A nanobody against an Fe/B12 periplasmic-binding domain-containing protein from Streptomycetaceae

Target sequence: MGYDVYITRRENWWDQEGGYISTAEWEAAVEADPDLVMVPIPEGWQGSTEPVAETVPGKAAESRSEPLWWRAGRIAAKNPSDAMVTTMCQVAKVLDARVQGDDGEYYEDGVLIDDGTGSLK

Starting nanobody: QVQLQESGGGLVQSGGSLRLSCAASRNIFIFKVMGWYRQAPGNQRELVASIFGSGRTKYVDSVKGRFTISRDIAENTVYLQMNSLNPEDTAVYYCKGADESDDGLYDYWGKGTQVTVSS

The predicted pose of the binder on its target:
């Protein structure tokens, strides 16, 4: 169990209803971002992933690349680096979306937003 | 595959308290997030409070300071302590657990328990 971070138009990443990011929008946002490229579905992947394959270029990964997965109208990163969270925030602006961590906290410009209350939206 | 059952609802006077329980048929560690939702007649179901796998909790503004979500992992149970109740809290309260799968998140819902707050 790790810490995941999401790009979503929905109020919370665990919502099944609300804003949807299409694969076409995701692909366009990746193409427009110099730090990202679309790649084939990783070799050996066994999940029921939709046809959109996404991954992170090696811009900030001196040790390895970091993938981004589109699933069900949102983007997810597993245990992302601080640099990846910053990239996700840049992509979220293009997608008119927000970046939210596993525990419901929001990020803007790569920085955790402390609303001071722990409020849910 | 997982069953959630709420209990503890009922009729209470304004200013009163109730404690809701949500018993899960399996270990609640499988859920990335559990929460309480409520639905008043004619309204959409709305989130009230969430508890995450880390144990961190969050609340909507309208219940903050009055409601407390908690869990007992050994009993596979999540609670909602509701204090200082007012008539606007009248609703059916639902427990939800969200489990991650290869297809995304899968929601498990309880059947609900009625809370009625009289003036």
């Amino acid at each position: 169990m790790g810490y995941d971070v999401y790009i979503t138009r929905r109020e919370n990443w665990w919502d099944q209803e609300g804003g949807y990011i299409s694969t076409a929008e995701w692909e366009a946002a990746v193409e427009a971002d110099p730090d990202l490229v679309m790649v084939p579905i990783p070799e050996g992947w066994q999940g029921s992933t939709e046809p959109v394959a996404e991954t992170v270029p090696g811009k900030a990964a001196e040790s390895r690349s970091e993938p981004l997965w589109w699933r069900a109208g949102r983007i997810a990163a597993k245990n992302p680096s601080d640099a990846m969270v910053t990239t996700m925030c840049q992509v979220a602006k293009v997608l008119d979306a927000r970046v939210q961590g596993d525990d419901g906290e929001y990020y803007e410009d790569g920085v955790l937003i402390d609303d001071g209350t722990g409020s849910l939206k | 595959q997982v069953q959630l059952q709420e209990s503890g609802g009922g009729l209470v006077q304004s200013g009163g308290s109730l404690r809701l329980s949500c018993a899960a048929s399996r270990n609640i560690f499988i859920f990335k997030v559990m929460g309480w939702y409520r639905q008043a007649p004619g309204n959409q179901r709305e989130l009230v409070a969430s508890i995450f796998g880390s144990g961190r909790t969050k609340y909507v503004d309208s219940v903050k300071g009055r409601f407390t979500i908690s869990r007992d992992i050994a009993e596979n149970t999540v609670y909602l302590q509701m204090n200082s109740l007012n008539p606007e809290d009248t609703a059916v309260y639902y427990c939800k657990g969200a489990d991650e799968s290869d297809d995304g998140l899968y929601d498990y819902w309880g059947k609900g328990t009625q809370v009625t707050v009289s003036s």

The site combines a target loop bearing W13, W14 and Q16 with an acidic patch formed by D4, D102 and D103. At the start, binder V33, F52 and L105 lie against W14, while binder K32 forms salt bridges with target D4 and D102 and hydrogen-bonds to Y6. CDR2 meets target D103, and the nearby framework reaches the tail around L120. Residues are numbered sequentially along each chain, with no antibody scheme. All structures and outcomes here are computed, and none has been checked by experiment.

Trial 1. With S50E in CDR2 and Y106Q in CDR3, the design is predicted to bind far worse than the start. Binder S50 only grazes target W14 and L120, and Y106 grazes Q16, yet the variant has no reliable docked arrangement. A charge beside hydrophobic residues or the loss of an aromatic ring could be responsible, but this trial cannot separate them.

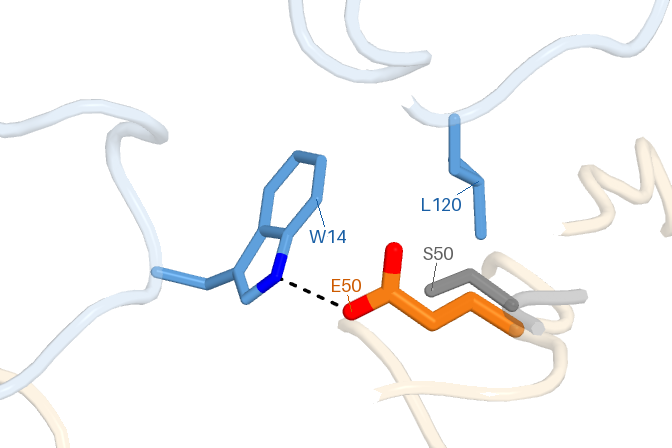
Binder S50E near target W14 and L120, with the old side chain gray, the new one orange and target residues blue. Here and below, any dashes link polar atoms that lie close in one sampled model; a bond that most other predictions lack is treated as absent in the text.

Trial 2. F52Y in CDR2 and L105I in CDR3 together make the modelled interface deteriorate sharply. Binder F52 originally rests on target W14 and D103, and L105 on W13 and W14, with a backbone hydrogen bond to Q16. Both replacements look conservative, adding a hydroxyl and moving a branch point, but the complex can no longer be placed with confidence. The starting design stays.

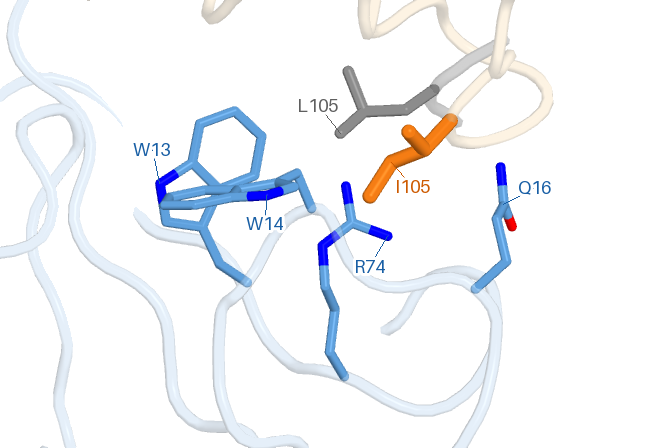
Binder L105I with target W13, W14, Q16 and R74.

Trial 3. G53R in CDR2 is predicted to bind better and becomes the best design so far. The glycine has no lasting target contact, and the arginine only brushes target M1, which hardly explains the gain. A positive charge may suit the acidic surroundings, or replacing glycine may steady the loop.

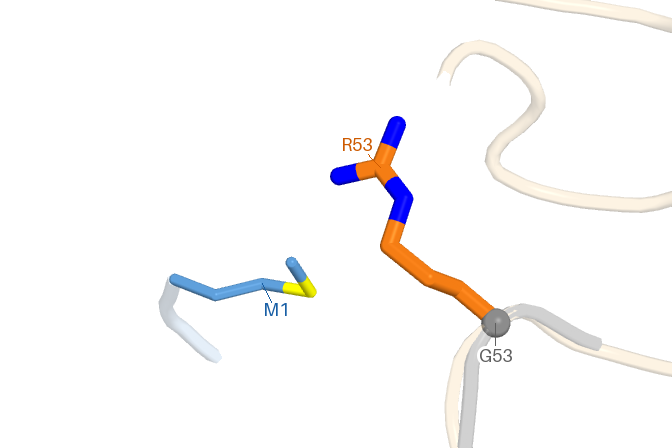
Binder G53R beside target M1.

Trial 4. Predicted affinity is higher with V33F in CDR1 and E100L in CDR3, and both are carried forward. Binder F33 spans target W13 and W14, where valine reaches only W14. L100 gives up the glutamate's hydrogen bond to target Y6 and salt bridge with R74, and instead packs against Y6, W13 and R74. Binder Y37 and K96 gain hydrogen bonds to W14, while R56 loses a salt bridge with target D103. Fuller hydrophobic cover of the tryptophans plausibly outweighs the lost polar contacts, though neither replacement can be credited alone.

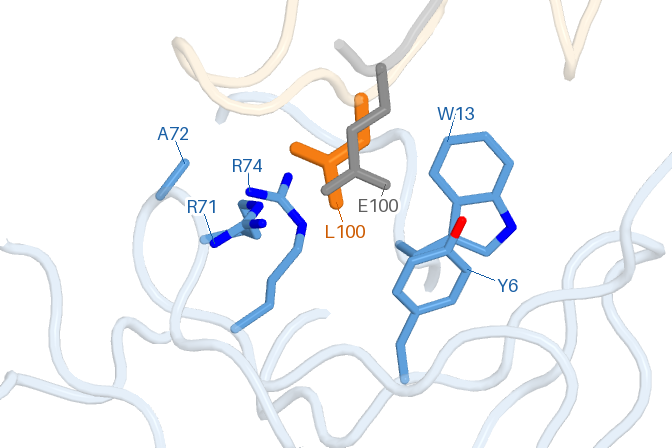
Binder E100L among target Y6, W13, R71, A72 and R74.

Trial 5. S50E, now alone, gives much lower predicted affinity than the best design so far. The glutamate still skims target W14 but no longer L120. Binder Y37 loses its hydrogen bond to W14, and K32 and F52 lose packing against target D102 and G104, respectively. A larger, charged side chain probably fits poorly in this hydrophobic spot, and could account for trial 1 without any contribution from Y106Q.

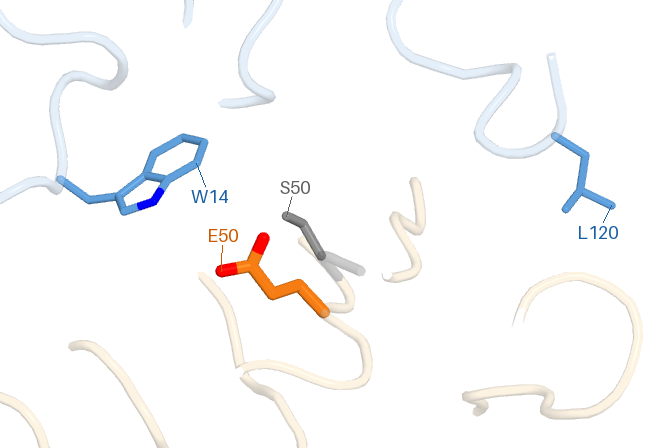
Binder S50E beside target W14 and L120.

Trial 6. D102W in CDR3 leaves predicted affinity about the same and is not kept. The binder's aspartate forms a salt bridge with target R71, whereas the tryptophan hydrogen-bonds to R71 through its backbone. Tolerance of so different a side chain suggests that the salt bridge is dispensable.

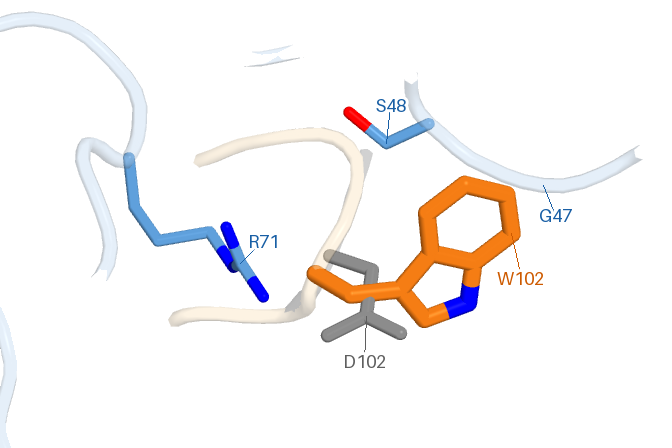
Binder D102W with target G47, S48 and R71.

Trial 7. The modelled interface is no better or worse with S101N in CDR3, so serine stays. Both small polar residues make only glancing contact with target R71. Elsewhere, binder D102 gains a salt bridge with target K78 and binder K58 loses one with target D114, to no net effect.

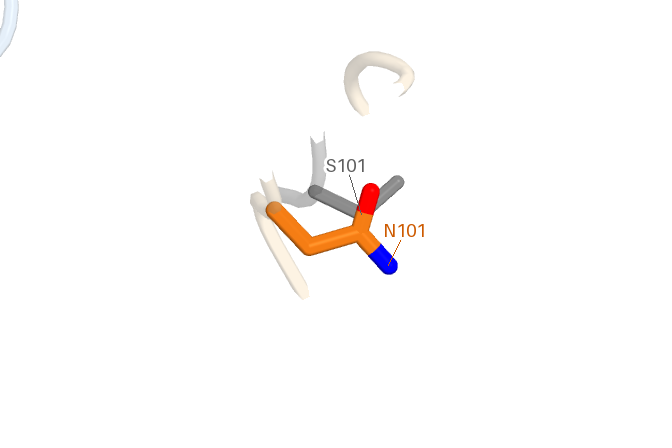
Binder S101N, with no target residue close enough to be drawn.

Trial 8. G104L in CDR3 is predicted to bind about as well and is set aside. Like the glycine, the leucine scarcely reaches target A72. Binder D103 picks up contacts with target R71, R74 and K78, while binder L100 leaves R74 and binder D102 loses its salt bridge with R71. The loop seems able to trade contacts along this basic patch without benefit.

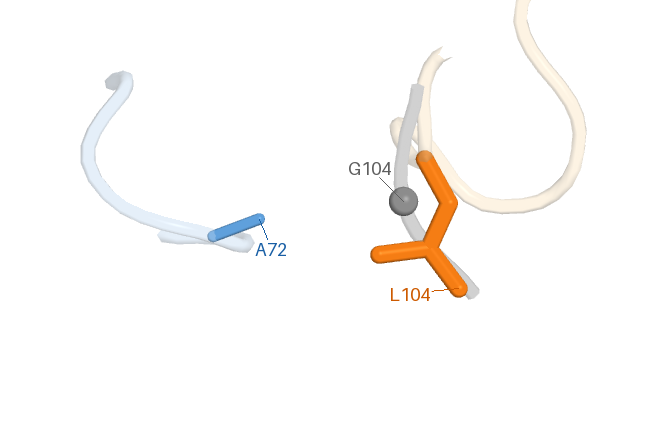
Binder G104L near target A72.

Trial 9. K96G, at the base of CDR3, lowers predicted affinity severely. The lysine donates a hydrogen bond to the backbone of target W14, which the glycine does not replace. Binder Y37 also loses its bond to W14, and L100 comes away from W13. New contacts with the target's tail do not compensate. K96 appears to hold the tryptophan loop in place, although glycine may also loosen CDR3 itself.

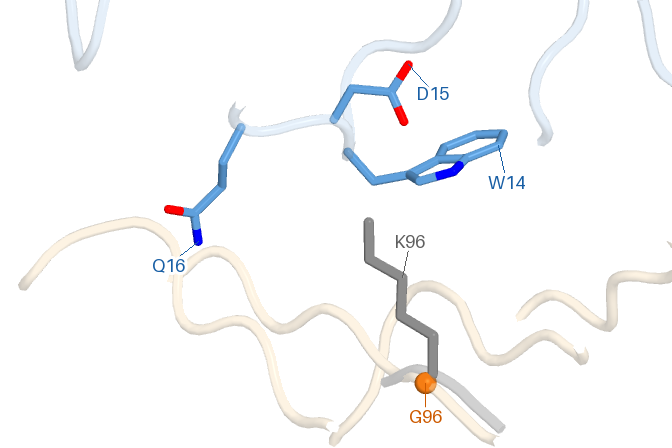
Binder K96G with target W14, D15 and Q16.

Trial 10. After S54N in CDR2, the design is predicted to bind much worse. The asparagine keeps the serine's hydrogen bond to target D103 and adds packing against it, so the contacts do not explain the loss. The larger amide may impose a less favorable geometry.

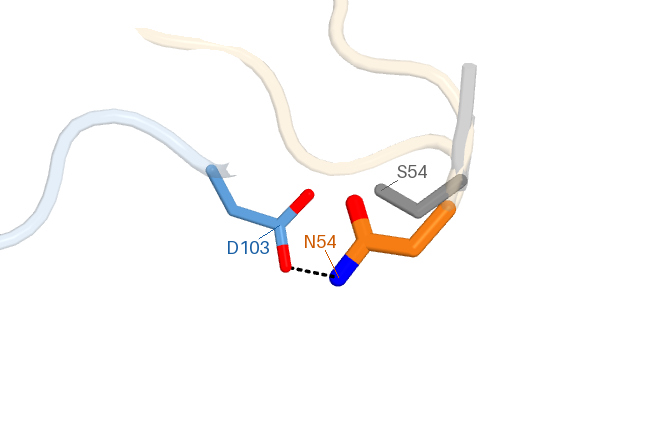
Binder S54N beside target D103.

Trial 11. F29Y in CDR1 makes no appreciable difference to predicted affinity and is not adopted. Phenylalanine leans on target M1, while tyrosine touches it only lightly. This contact at the target's N-terminus seems to count for little.

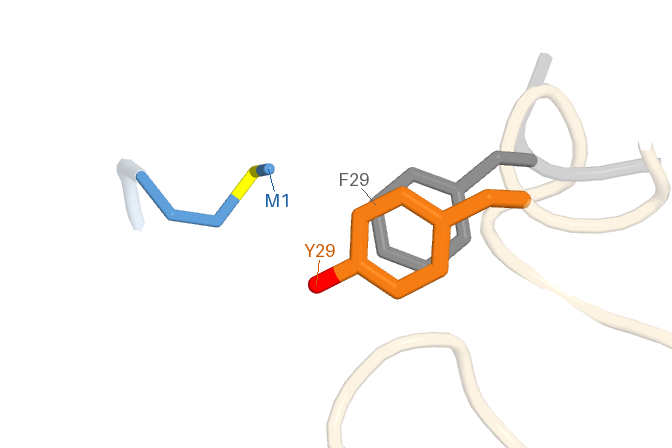
Binder F29Y beside target M1.

Trial 12. With D107S in CDR3, the modelled interface holds level, and aspartate is retained. The serine keeps the packing against target Q16 and adds a hydrogen bond to it, as does binder W109. Meanwhile, binder L105 leaves target D15, and K58 switches its salt bridge from target D114 to D115. The extra hydrogen bonds may simply replace ones that Q16 could make with water.

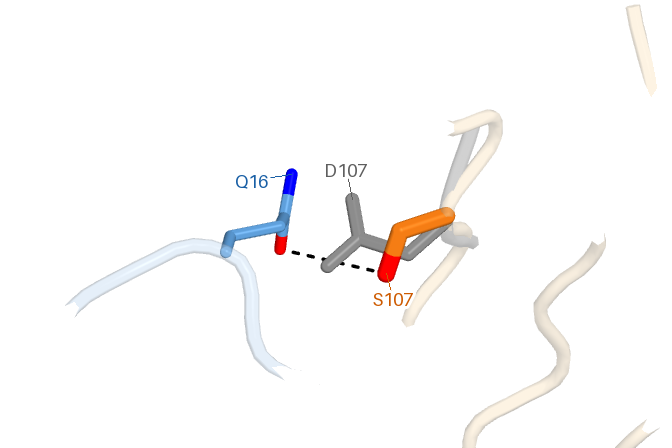
Binder D107S beside target Q16.

Trial 13. R53S and S54G, neighbors in CDR2, bring a large fall in predicted affinity. In the best design so far, binder R53 packs against target M1 and S54 hydrogen-bonds to target D103. Neither shorter residue holds a contact, and binder K32 also loses its bond to target Y6. Both replacements remove side chains that earlier trials favor, so either may contribute.

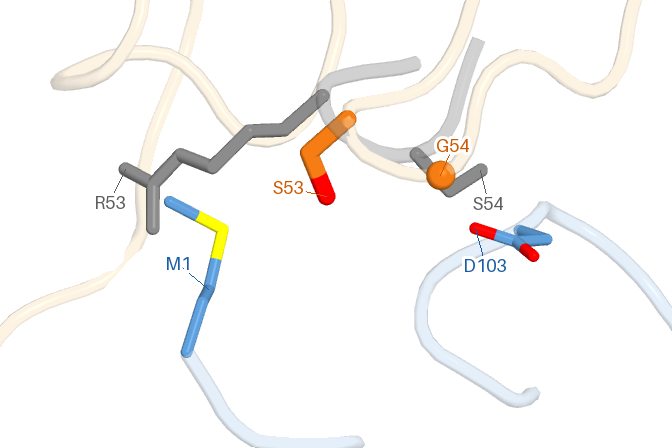
Binder R53S and S54G with target M1 and D103.

Trial 14. Combining F29T in CDR1 with R56N in CDR2 leaves predicted binding essentially unchanged, and neither is kept. Binder T29 lets go of target M1. N56 exchanges the arginine's packing on target D103 and G116 for a hydrogen bond to D103. Unless the effects cancel, neither the ring at 29 nor the charge at 56 is essential.

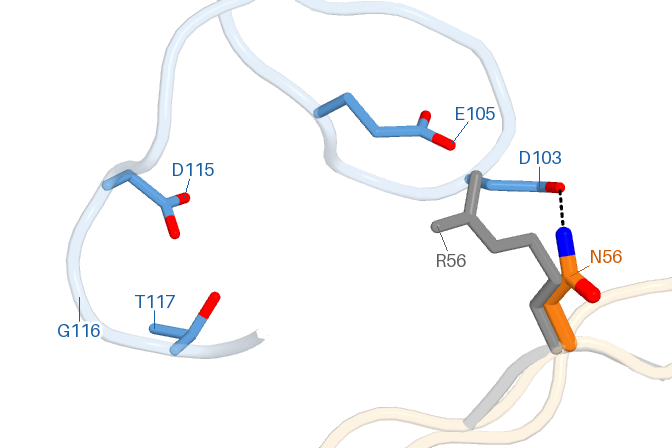
Binder R56N with target D103, E105, D115, G116 and T117.

Trial 15. The modelled interface deteriorates with R53Y and S54R in CDR2. Binder Y53 preserves the packing on target M1. R54 replaces the serine's hydrogen bond with a salt bridge to target D103, packs on Y3 and D103, and bonds to the backbone of G2. These richer contacts do not explain the decline. The cause could lie at either position, but every variant that replaces S54 has fared worse.

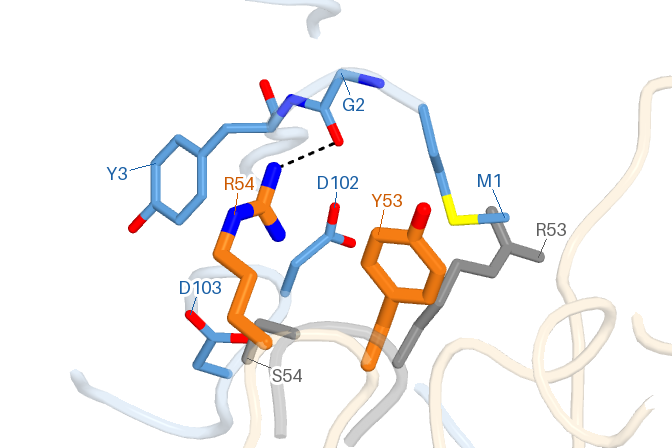
Binder R53Y and S54R with target M1, G2, Y3, D102 and D103.

Trial 16. F52Y by itself is predicted to bind much as the best design so far does, and phenylalanine stays. Both rings lie against target W14, D103 and G104, so the hydroxyl seems to be accommodated without helping. This points toward L105I, or the combination, as the problem in trial 2, although the surrounding design has since changed.

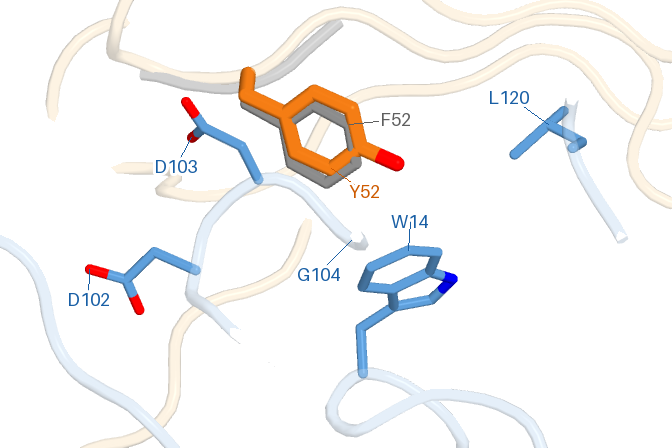
Binder F52Y with target W14, D102, D103, G104 and L120.

Trial 17. L105F in CDR3 makes predicted affinity higher and is kept. The phenylalanine touches the same target residues as the leucine: W14, D15, Q16 and R74. The gain comes despite binder F52 leaving target G104 and K58 losing its salt bridge with target D114. A broad, flat ring may fit better between the tryptophan and arginine. If isoleucine was at fault in trial 2, shape matters here as well as hydrophobicity.

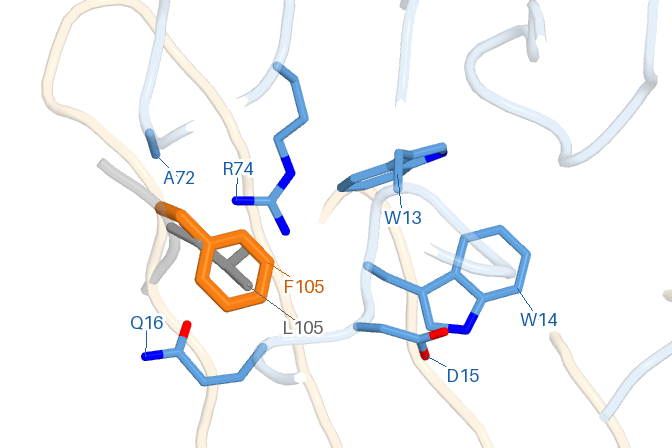
Binder L105F among target W13, W14, D15, Q16, A72 and R74.

The best design overall carries V33F, G53R, E100L and L105F. It is predicted to bind far better than the start, with a confidently modelled interface.

Final nanobody: QVQLQESGGGLVQSGGSLRLSCAASRNIFIFKFMGWYRQAPGNQRELVASIFRSGRTKYVDSVKGRFTISRDIAENTVYLQMNSLNPEDTAVYYCKGADLSDDGFYDYWGKGTQVTVSS

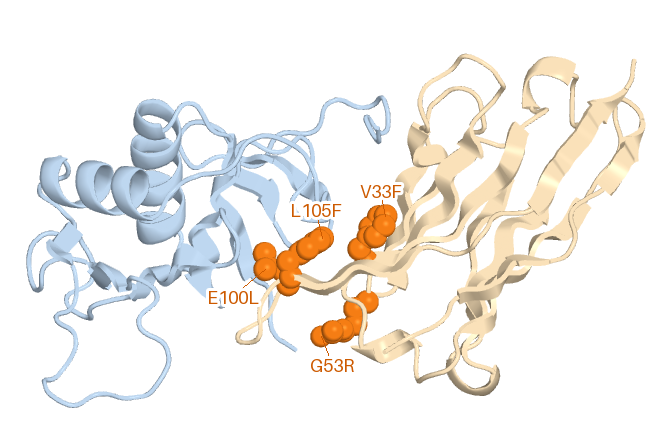
The final complex, with the target pale blue, the binder pale orange and side chains that differ from the start as orange spheres.

The predictions favor a binder that encloses target W13 and W14 in hydrophobic side chains: phenylalanine at binder 33 and 105, an aromatic ring at 52, and leucine at 100, with 33 and 100 supported only as a pair. Binder K96 and Y37 add hydrogen bonds to W14. On the acidic side, the predictions favor the small hydroxyl of binder S54 against target D103 and arginine at 53. Binder K32, which bridges target D4 and D102, and L47 and K58, which reach L120, persist from start to finish but were never varied.

The predictions argue against glutamate at binder 50, glycine at 96, replacing S54 and, less certainly, isoleucine at 105. Binder positions 29, 56, 101, 102, 104 and 107 tolerate the replacements tried without gaining from them. Extra polar contacts at the rim bring no predicted benefit in themselves, so the fit around the two tryptophans deserves priority.